The target is a PDZ domain-containing protein from Bacillales, and the chain used here may be only one domain of it: NAVIAAYQKAGKQVKYSFNGIFASSVVSDMPAKGKIEVGDKIISADGKTYESAEKLIDYISSKKAGEKVTFHIERDTKEKTVVIVLKSFPDDPKRAGIGVALYTDRNVKV

The binder is a 94-residue minibinder, which began as: MSEEEKEKLVKAFKKLLKVVRKVLKEEFGIEFDDDSDIIVRSSTSIAETNERLLGALKRFMKENNEDGDVYLSESGRLVIEKYDEDKSLSFIFI

Computed backbone of the complex, before any changes:
Amino acid sequence: NAVIAAYQKAGKQVKYSFNGIFASSVVSDMPAKGKIEVGDKIISADGKTYESAEKLIDYISSKKAGEKVTFHIERDTKEKTVVIVLKSFPDDPKRAGIGVALYTDRNVKV
Amino acid sequence: MSEEEKEKLVKAFKKLLKVVRKVLKEEFGIEFDDDSDIIVRSSTSIAETNERLLGALKRFMKENNEDGDVYLSESGRLVIEKYDEDKSLSFIFI
């Protein structure tokens, strides 16, 4: 753990091995509820894979409320396809999403 | 990932969300209810807000000896990294 902080303080790049993007939370009253569950691995969105949750969220955020995103996910070692229609966020109608918090799982390579 | 590992990560993430929510309320007057505790608004259109939030979170992590980092992505989104052994977990708020 200290290795990562020390590398960044010294100006060195930290290299990672990508393990996947996973759902850490699902918001009630948003479209992902009942379609995505905590622990689901997000394999692709609209046929494309992403190198991080940030990139995936950027893609989703480029879409408008009412548009669809087709996800391929892995749950309990089985692949599933879910289609989710984006909904405006309650406090910012200019932005739309599906109501999921994501994380990127990586291993550190030094 | 085992069910136990998933529960630990979700719990750690929720602790960090409470800090983000507290800072947003105290610094920016933005409040979220319990049903929306993972909805944290962050966008390139409010980059100034994210910079101030970043400073507050870095201070919190230092004061609490949290092993991780906080930074803004290229798109201006707040990223919270937590380190656990040889893993780095990056949480992004929508």

The site on the target combines an exposed strand, running from Gly99 to Val108, with the neighbouring helix around Ala53 to Ser61, the N-terminal residues, and loops near Val27 and Phe89 to Arg95. In the starting model, the binder's last strand (Lys87 to Ile94) lies along the target's strand and pairs with it backbone to backbone. Its first helix covers Tyr103 and Ala101, its second helix reaches Val27 and Asp91, and its Arg77 forms a salt bridge with the target's Asp58. Every structure and every change in binding described here was computed; nothing was measured in the laboratory.

### Step 1: S36A

Honestly, the S36A mutant looks like a wash in predicted binding, so the starting design remained the current lead. Ser36, on the binder's second helix, sat at the margin of the target's Val27. Alanine settled against that valine a little more closely. The likely reason for so small an effect is that serine's hydroxyl had no target partner to lose.

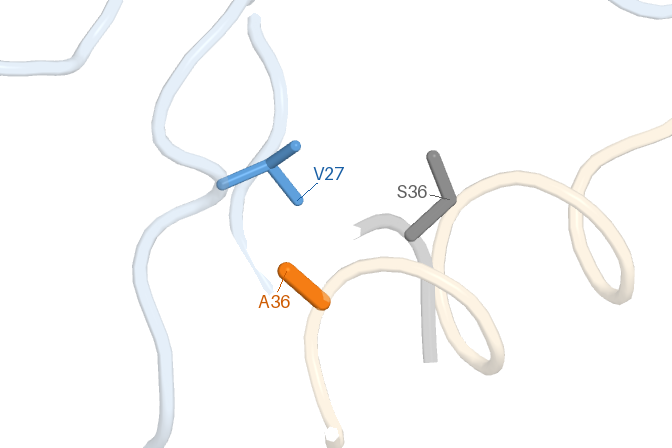
S36A beside the target's Val27, with the old side chain in gray, the new one in orange and the target in blue. Each close-up shows one of several predicted models, with close polar atoms joined by dashes; the text follows the consensus of the predictions, so the two can differ.

### Step 2: R41Q/F91L

The R41Q/F91L variant's predicted affinity probably sinks below the running best, and the starting design stayed in the lead. Arg41 had lain against the target's Asp91, while Phe91 on the last strand had covered Ser24 and Tyr103. The variant's model was too uncertain to show new contacts. Glutamine gives up a positive charge near an aspartate and leucine gives up an aromatic ring near a tyrosine; either could have hurt, and the pair cannot be separated.

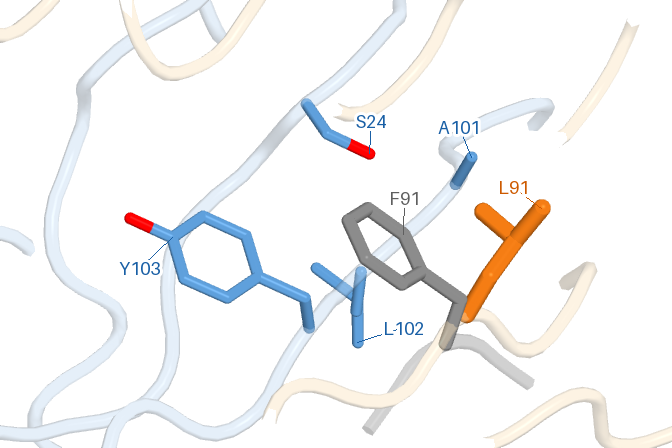
F91L, drawn with the target's Ser24, Ala101, Leu102 and Tyr103.

### Step 3: I39V

What I39V does to predicted binding is leave it about as it was; the lead did not change. Ile39, on the second helix, rested on the target's Val27. Valine kept that contact and also touched Ala101, while a hydrogen bond from the binder's Asp67 to Asn1 disappeared. The swap was probably tolerated because one branched, greasy side chain replaced another of nearly the same size.

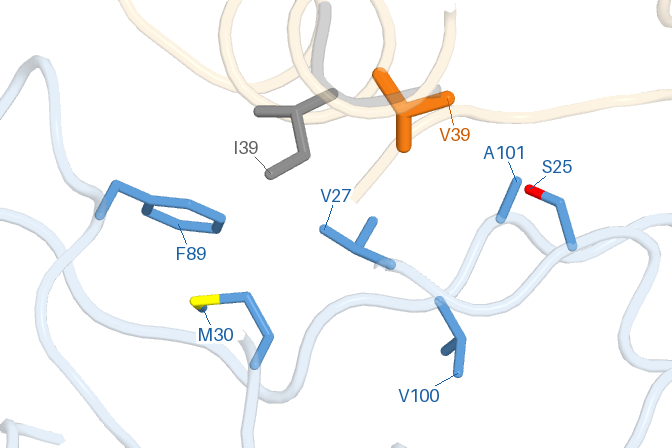
I39V among the target's Ser25, Val27, Met30, Phe89, Val100 and Ala101.

### Step 4: F13Q/D84S

Carrying F13Q/D84S, the binder is predicted to be impaired in binding relative to the current lead, which was kept. Phe13, on the first helix, had packed against the target's Ser25 and Ala101; Asp84 had only grazed Asn1. No dependable model of the variant's interface emerged. Trading a large hydrophobic ring for a polar amide is the more obvious liability, though D84S was not tested separately here.

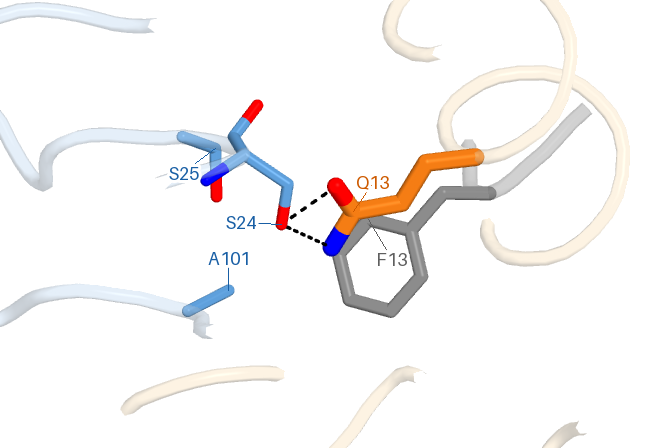
F13Q, with the target's Ser24, Ser25 and Ala101.

### Step 5: S88G

The S88G variant probably binds less strongly, by prediction, so the starting design still led. Ser88, on the last strand, had touched the target's Tyr16 and paired through its backbone with Arg106. The predicted interface of the variant could not be read with confidence. Since glycine removes the side chain and makes the backbone more flexible, a less well-held strand is a reasonable suspicion.

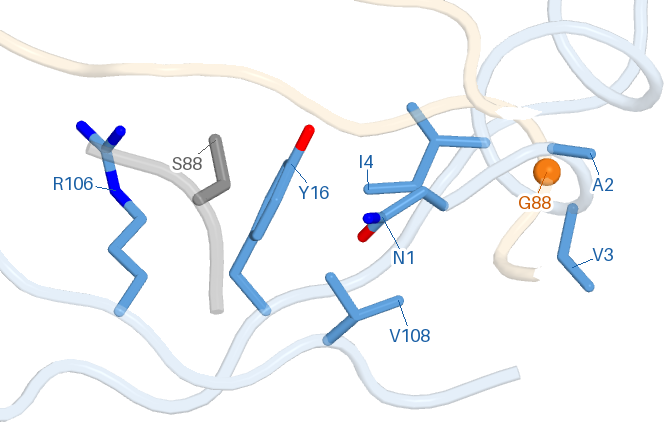
S88G laid onto the earlier design's pose, near the target's Tyr16, Arg106 and Val108.

### Step 6: L9W/S73T/E81R

Annotation for L9W/S73T/E81R would read affinity-reducing, again as a prediction, and the lead was unchanged. Leu9 had packed on the target's Tyr103, Ser73 had hydrogen-bonded to Glu54, and Glu81 had sat at the fringe near Tyr16 and Arg106. The new contacts were not modelled reliably. Tryptophan's bulk, threonine's extra methyl and the reversed charge at position 81 are all possible culprits, and nothing here singles one out.

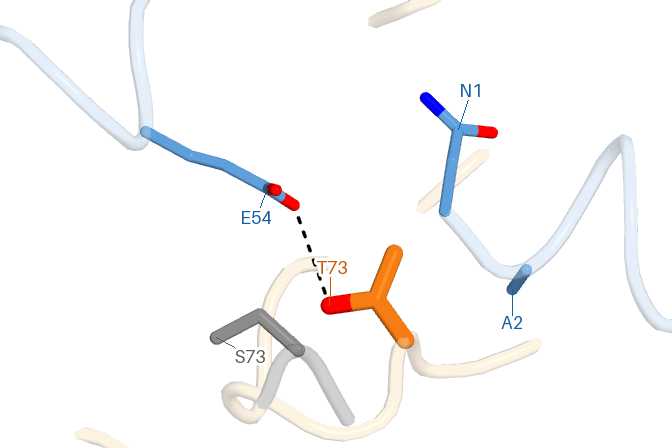
S73T, with the target's Asn1, Ala2 and Glu54.

### Step 7: T44S/L89H

Honestly, the T44S/L89H mutant looks like an improvement in predicted binding, and it became the current lead. Thr44, on the second helix, had scarcely met the target's Arg95; Ser44 hydrogen-bonded to it through its own backbone. On the last strand, Leu89 had packed on Tyr103 and Asp105, whereas His89 stayed on Tyr103 and added a hydrogen bond to it. Histidine, being both aromatic and polar, plausibly suits a tyrosine, but the two mutations share the credit. Hydrogen bonds from Asp67 to Asn1 and from Asp86 to Asn107 were lost.

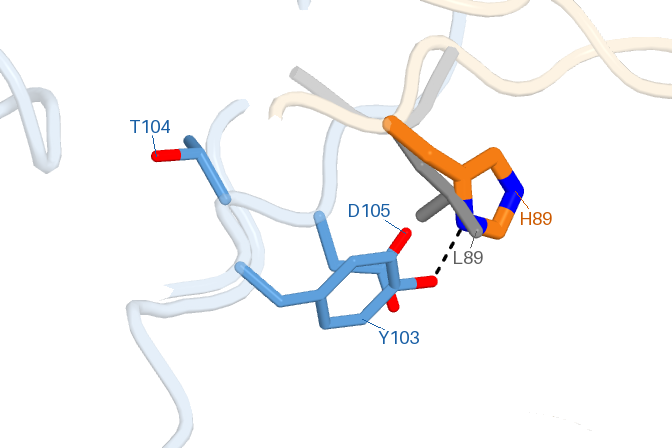
L89H, with the target's Tyr103, Thr104 and Asp105.

### Step 8: S43A

The S43A variant's predicted affinity probably rises above the running best, and S43A was carried forward. In the current lead, Ser43 lay against the target's Phe89, and Ala43 did the same. A methyl group is likely a better neighbour for a phenylalanine than a hydroxyl. Elsewhere, the binder's Glu48 formed a salt bridge with Arg95, though it also came near the like-charged Asp92, and Ser36 drew away from Val27.

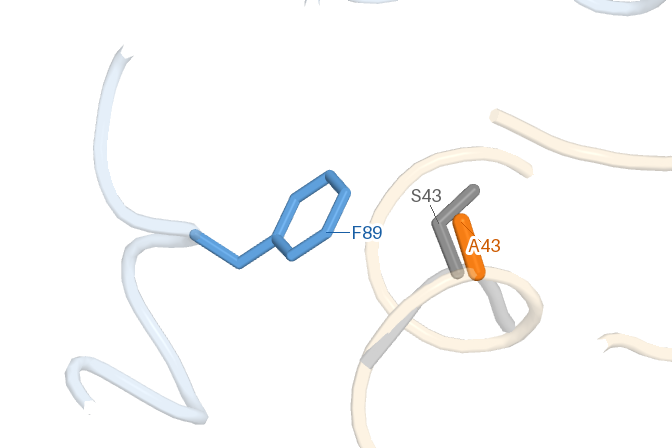
S43A facing the target's Phe89.

### Step 9: L9A/K87R/I94N

What L9A/K87R/I94N does to predicted binding is strengthen it, by a wide margin, and the triple mutant became the current lead. Ala9 kept the contact with the target's Tyr103 but gave up Ser24. Arg87 preserved the salt bridge with Asp105. Ile94 had packed on Ile57, Ile98, Val100 and Leu102; Asn94 kept Ile57, added Ile60, and hydrogen-bonded through its side chain to Ser61 and the backbone of Ile98, with the strand pairing intact. Asparagine's polar amide offers a plausible reason, but the three mutations were never tested apart.

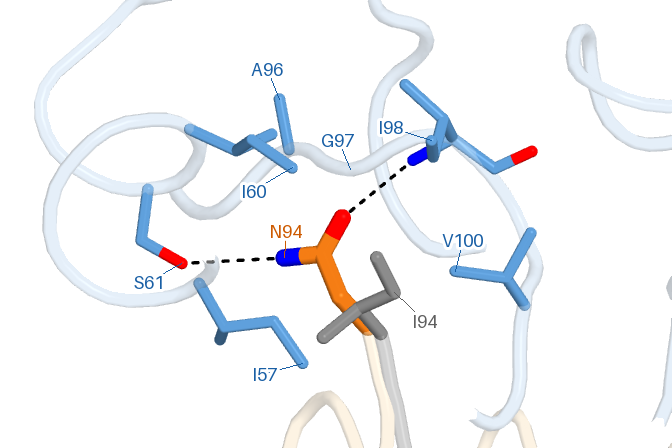
I94N, with the target's Ile57, Ile60, Ser61, Ile98 and Val100 among the residues drawn.

### Step 10: V40L

Carrying V40L, the binder is predicted to be essentially unchanged in binding relative to the running best, and the triple mutant stayed in the lead. Val40, on the second helix, touched the target's Val27 and Pro90. The longer leucine held both and reached Met30 and Phe89 as well. That extra greasy contact apparently bought little, a reminder that more contact does not guarantee tighter predicted binding.

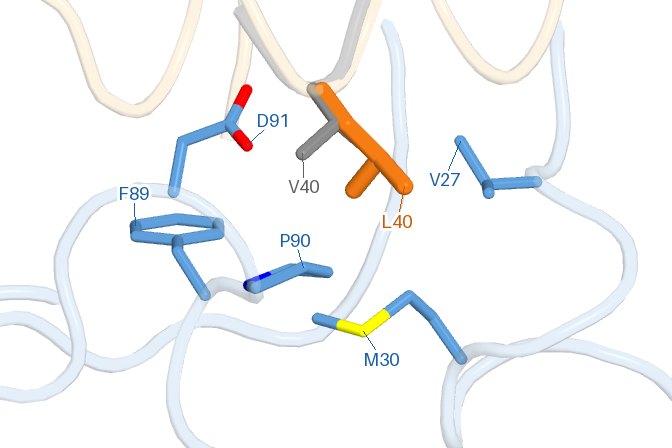
V40L, with the target's Val27, Met30, Phe89, Pro90 and Asp91.

### Step 11: D84L

The D84L variant probably binds about as strongly, according to the prediction, so the lead stood. Neither Asp84 nor Leu84 had a lasting contact with the target, which is likely why even this drastic change from charged to greasy had so little effect. Away from the mutation, the binder's Glu74 gained a salt bridge with Lys55.

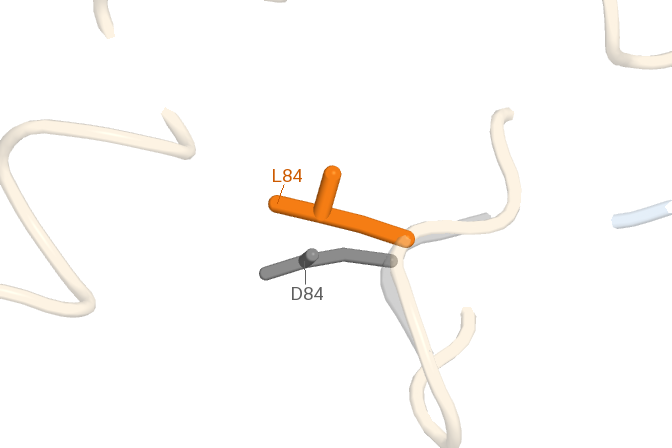
D84L, at a position with no target residue close enough to draw.

### Step 12: I46S

Annotation for I46S would be affinity-enhancing, as a prediction, and it became the current lead. Ile46, in a loop, had only brushed the target's Arg95, and Ser46 did no more. The salt bridge between the binder's Glu74 and Lys55 appeared here too, but it had also accompanied V40L and D84L without a gain. The contacts therefore leave this improvement unexplained.

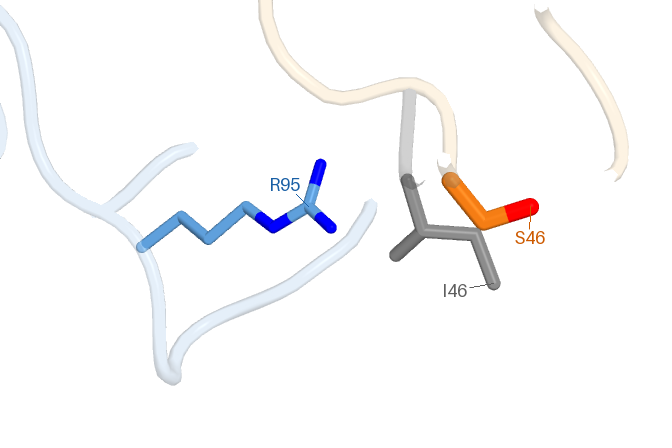
I46S near the target's Arg95.

### Step 13: S75K

Honestly, the S75K mutant looks like a wash in predicted binding, and I46S was retained as the lead. Ser75, in a loop, had hydrogen-bonded to the target's Asp58; Lys75 merely skirted it, and Ser73 lost its packing on Glu54. Lysine's positive charge near an aspartate may have offset the missing hydrogen bond.

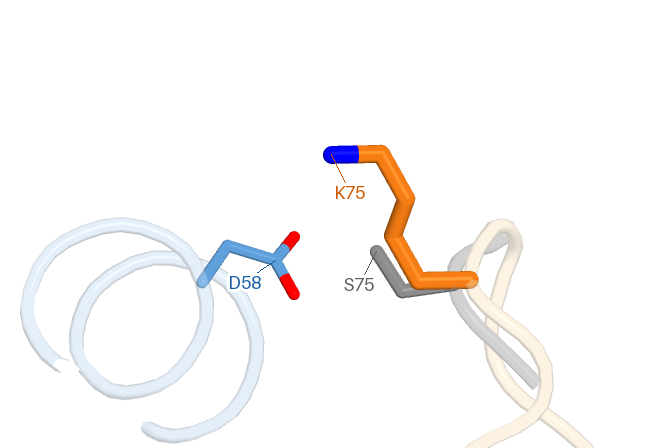
S75K beside the target's Asp58.

### Step 14: M1Q/F91M

The M1Q/F91M variant's predicted affinity probably sinks far below the running best, and the lead held. Met1 had packed on the target's Phe22, Tyr103 and Asp105, but Gln1 kept only Phe22. Phe91 had sat firmly on Ser24 and Tyr103, where Met91 made only glancing contact. Losing hydrophobic and aromatic cover over Tyr103 probably contributed, though the shares of the two mutations are unknown. Lys6 also lost its contacts with Phe22 and the backbone of Gly39.

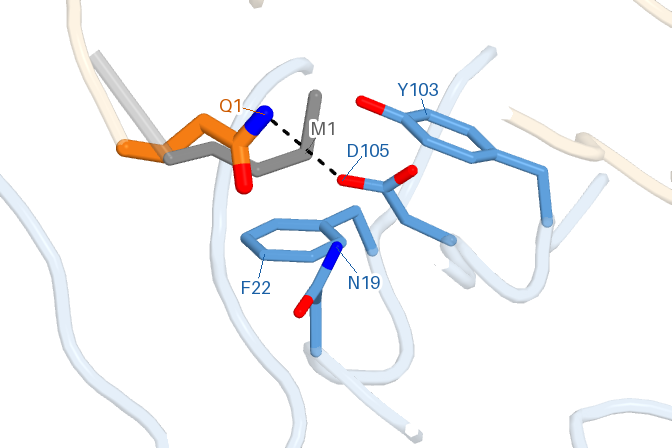
M1Q, with the target's Asn19, Phe22, Tyr103 and Asp105.

### Step 15: S36V/D67I

What S36V/D67I does to predicted binding is weaken it severely, so the lead was kept. By this stage Ser36 packed on the target's Val27 and its side chain hydrogen-bonded to the backbone of Ser28; Val36 had neither contact. Asp67 had hydrogen-bonded to the backbone of Asn1, and Ile67 only packed there. Both replacements remove a polar group that was in use, a likely but unseparated cause.

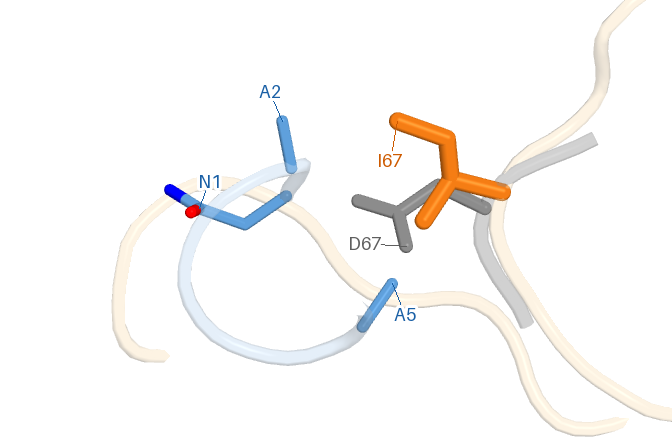
D67I, with the target's Asn1, Ala2 and Ala5.

### Step 16: K6M

Carrying K6M, the binder is predicted to be badly impaired in binding relative to the running best, which stayed in place. Lys6, on the first helix, packed on the target's Phe22 and Gly39 and hydrogen-bonded to the backbone of Gly39. Met6 retained only the packing on Gly39. Methionine has similar length but no charge or hydrogen-bonding amine, which probably matters here. The binder's Tyr83 also lost contacts with Tyr16 and Val108.

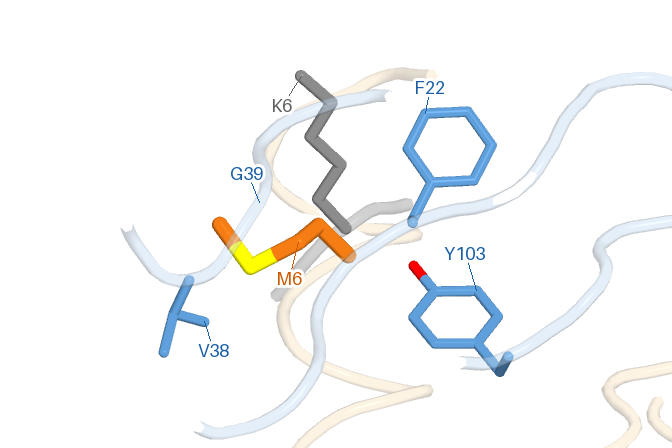
K6M, with the target's Phe22, Val38, Gly39 and Tyr103.

### Step 17: E48K/D86N/S90A

The E48K/D86N/S90A variant probably binds about as strongly, as far as the prediction can tell, and the lead was not replaced. Position 48 had no steady target contact before or after. Asn86 kept the backbone pairing with the target's Val108, and Ala90 kept the one with Thr104, losing only the side-chain hydrogen bond to Arg106. The preserved strand pairing probably explains the small net effect.

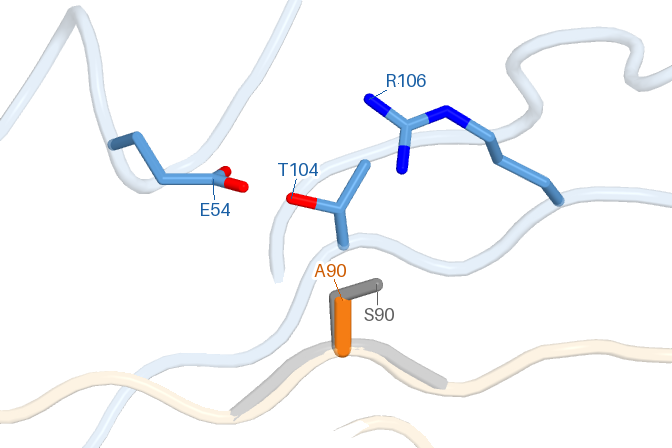
S90A, with the target's Glu54, Thr104 and Arg106.

### The resulting design and what the target wants

The overall best is the lead from step 12, which carries L9A, S43A, T44S, I46S, K87R, L89H and I94N and is predicted to bind far more strongly than the start: MSEEEKEKAVKAFKKLLKVVRKVLKEEFGIEFDDDSDIIVRSASSSAETNERLLGALKRFMKENNEDGDVYLSESGRLVIEKYDEDRSHSFIFN

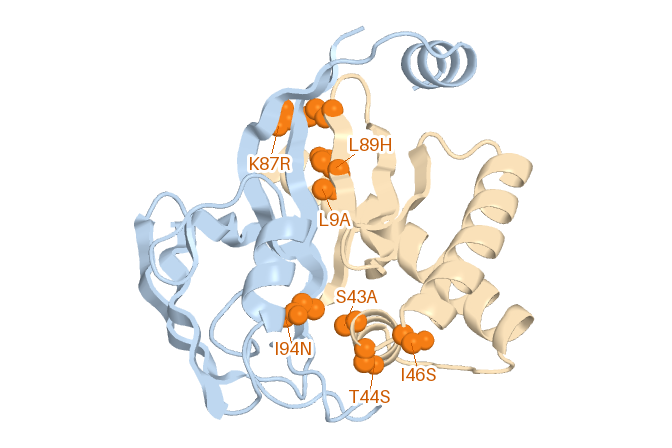
The whole final complex, target pale blue and binder pale orange, with the side chains that differ from the start as orange spheres.

The predictions favor a binder whose last strand pairs with the target's edge strand, from Ile98 to Val108. Side chains there should suit their neighbours: phenylalanine at 91 over Ser24 and Tyr103, a basic residue at 87 for Asp105, and, more tentatively, histidine at 89 and asparagine at 94. Glycine at 88 is best avoided.

On the first helix, lysine at 6 is the clearest single requirement, serving Phe22 and Gly39. Phenylalanine at 13 and methionine at 1 look worth keeping, although their replacements were tested only in company. Position 9 appears to accept a small residue, while tryptophan there arrived in a losing combination.

On the second helix, alanine at 43 suits Phe89, and 39 and 40 tolerate a change of aliphatic side chain. Position 36 accepted alanine early on, but valine came with a large loss alongside D67I, so a polar residue is the safer choice at both 36 and 67. Serine at 46 is favored for reasons the contacts do not reveal. Above all, avoid stripping away polar groups that already have a partner on the target, and do not expect added greasy contact to help by itself.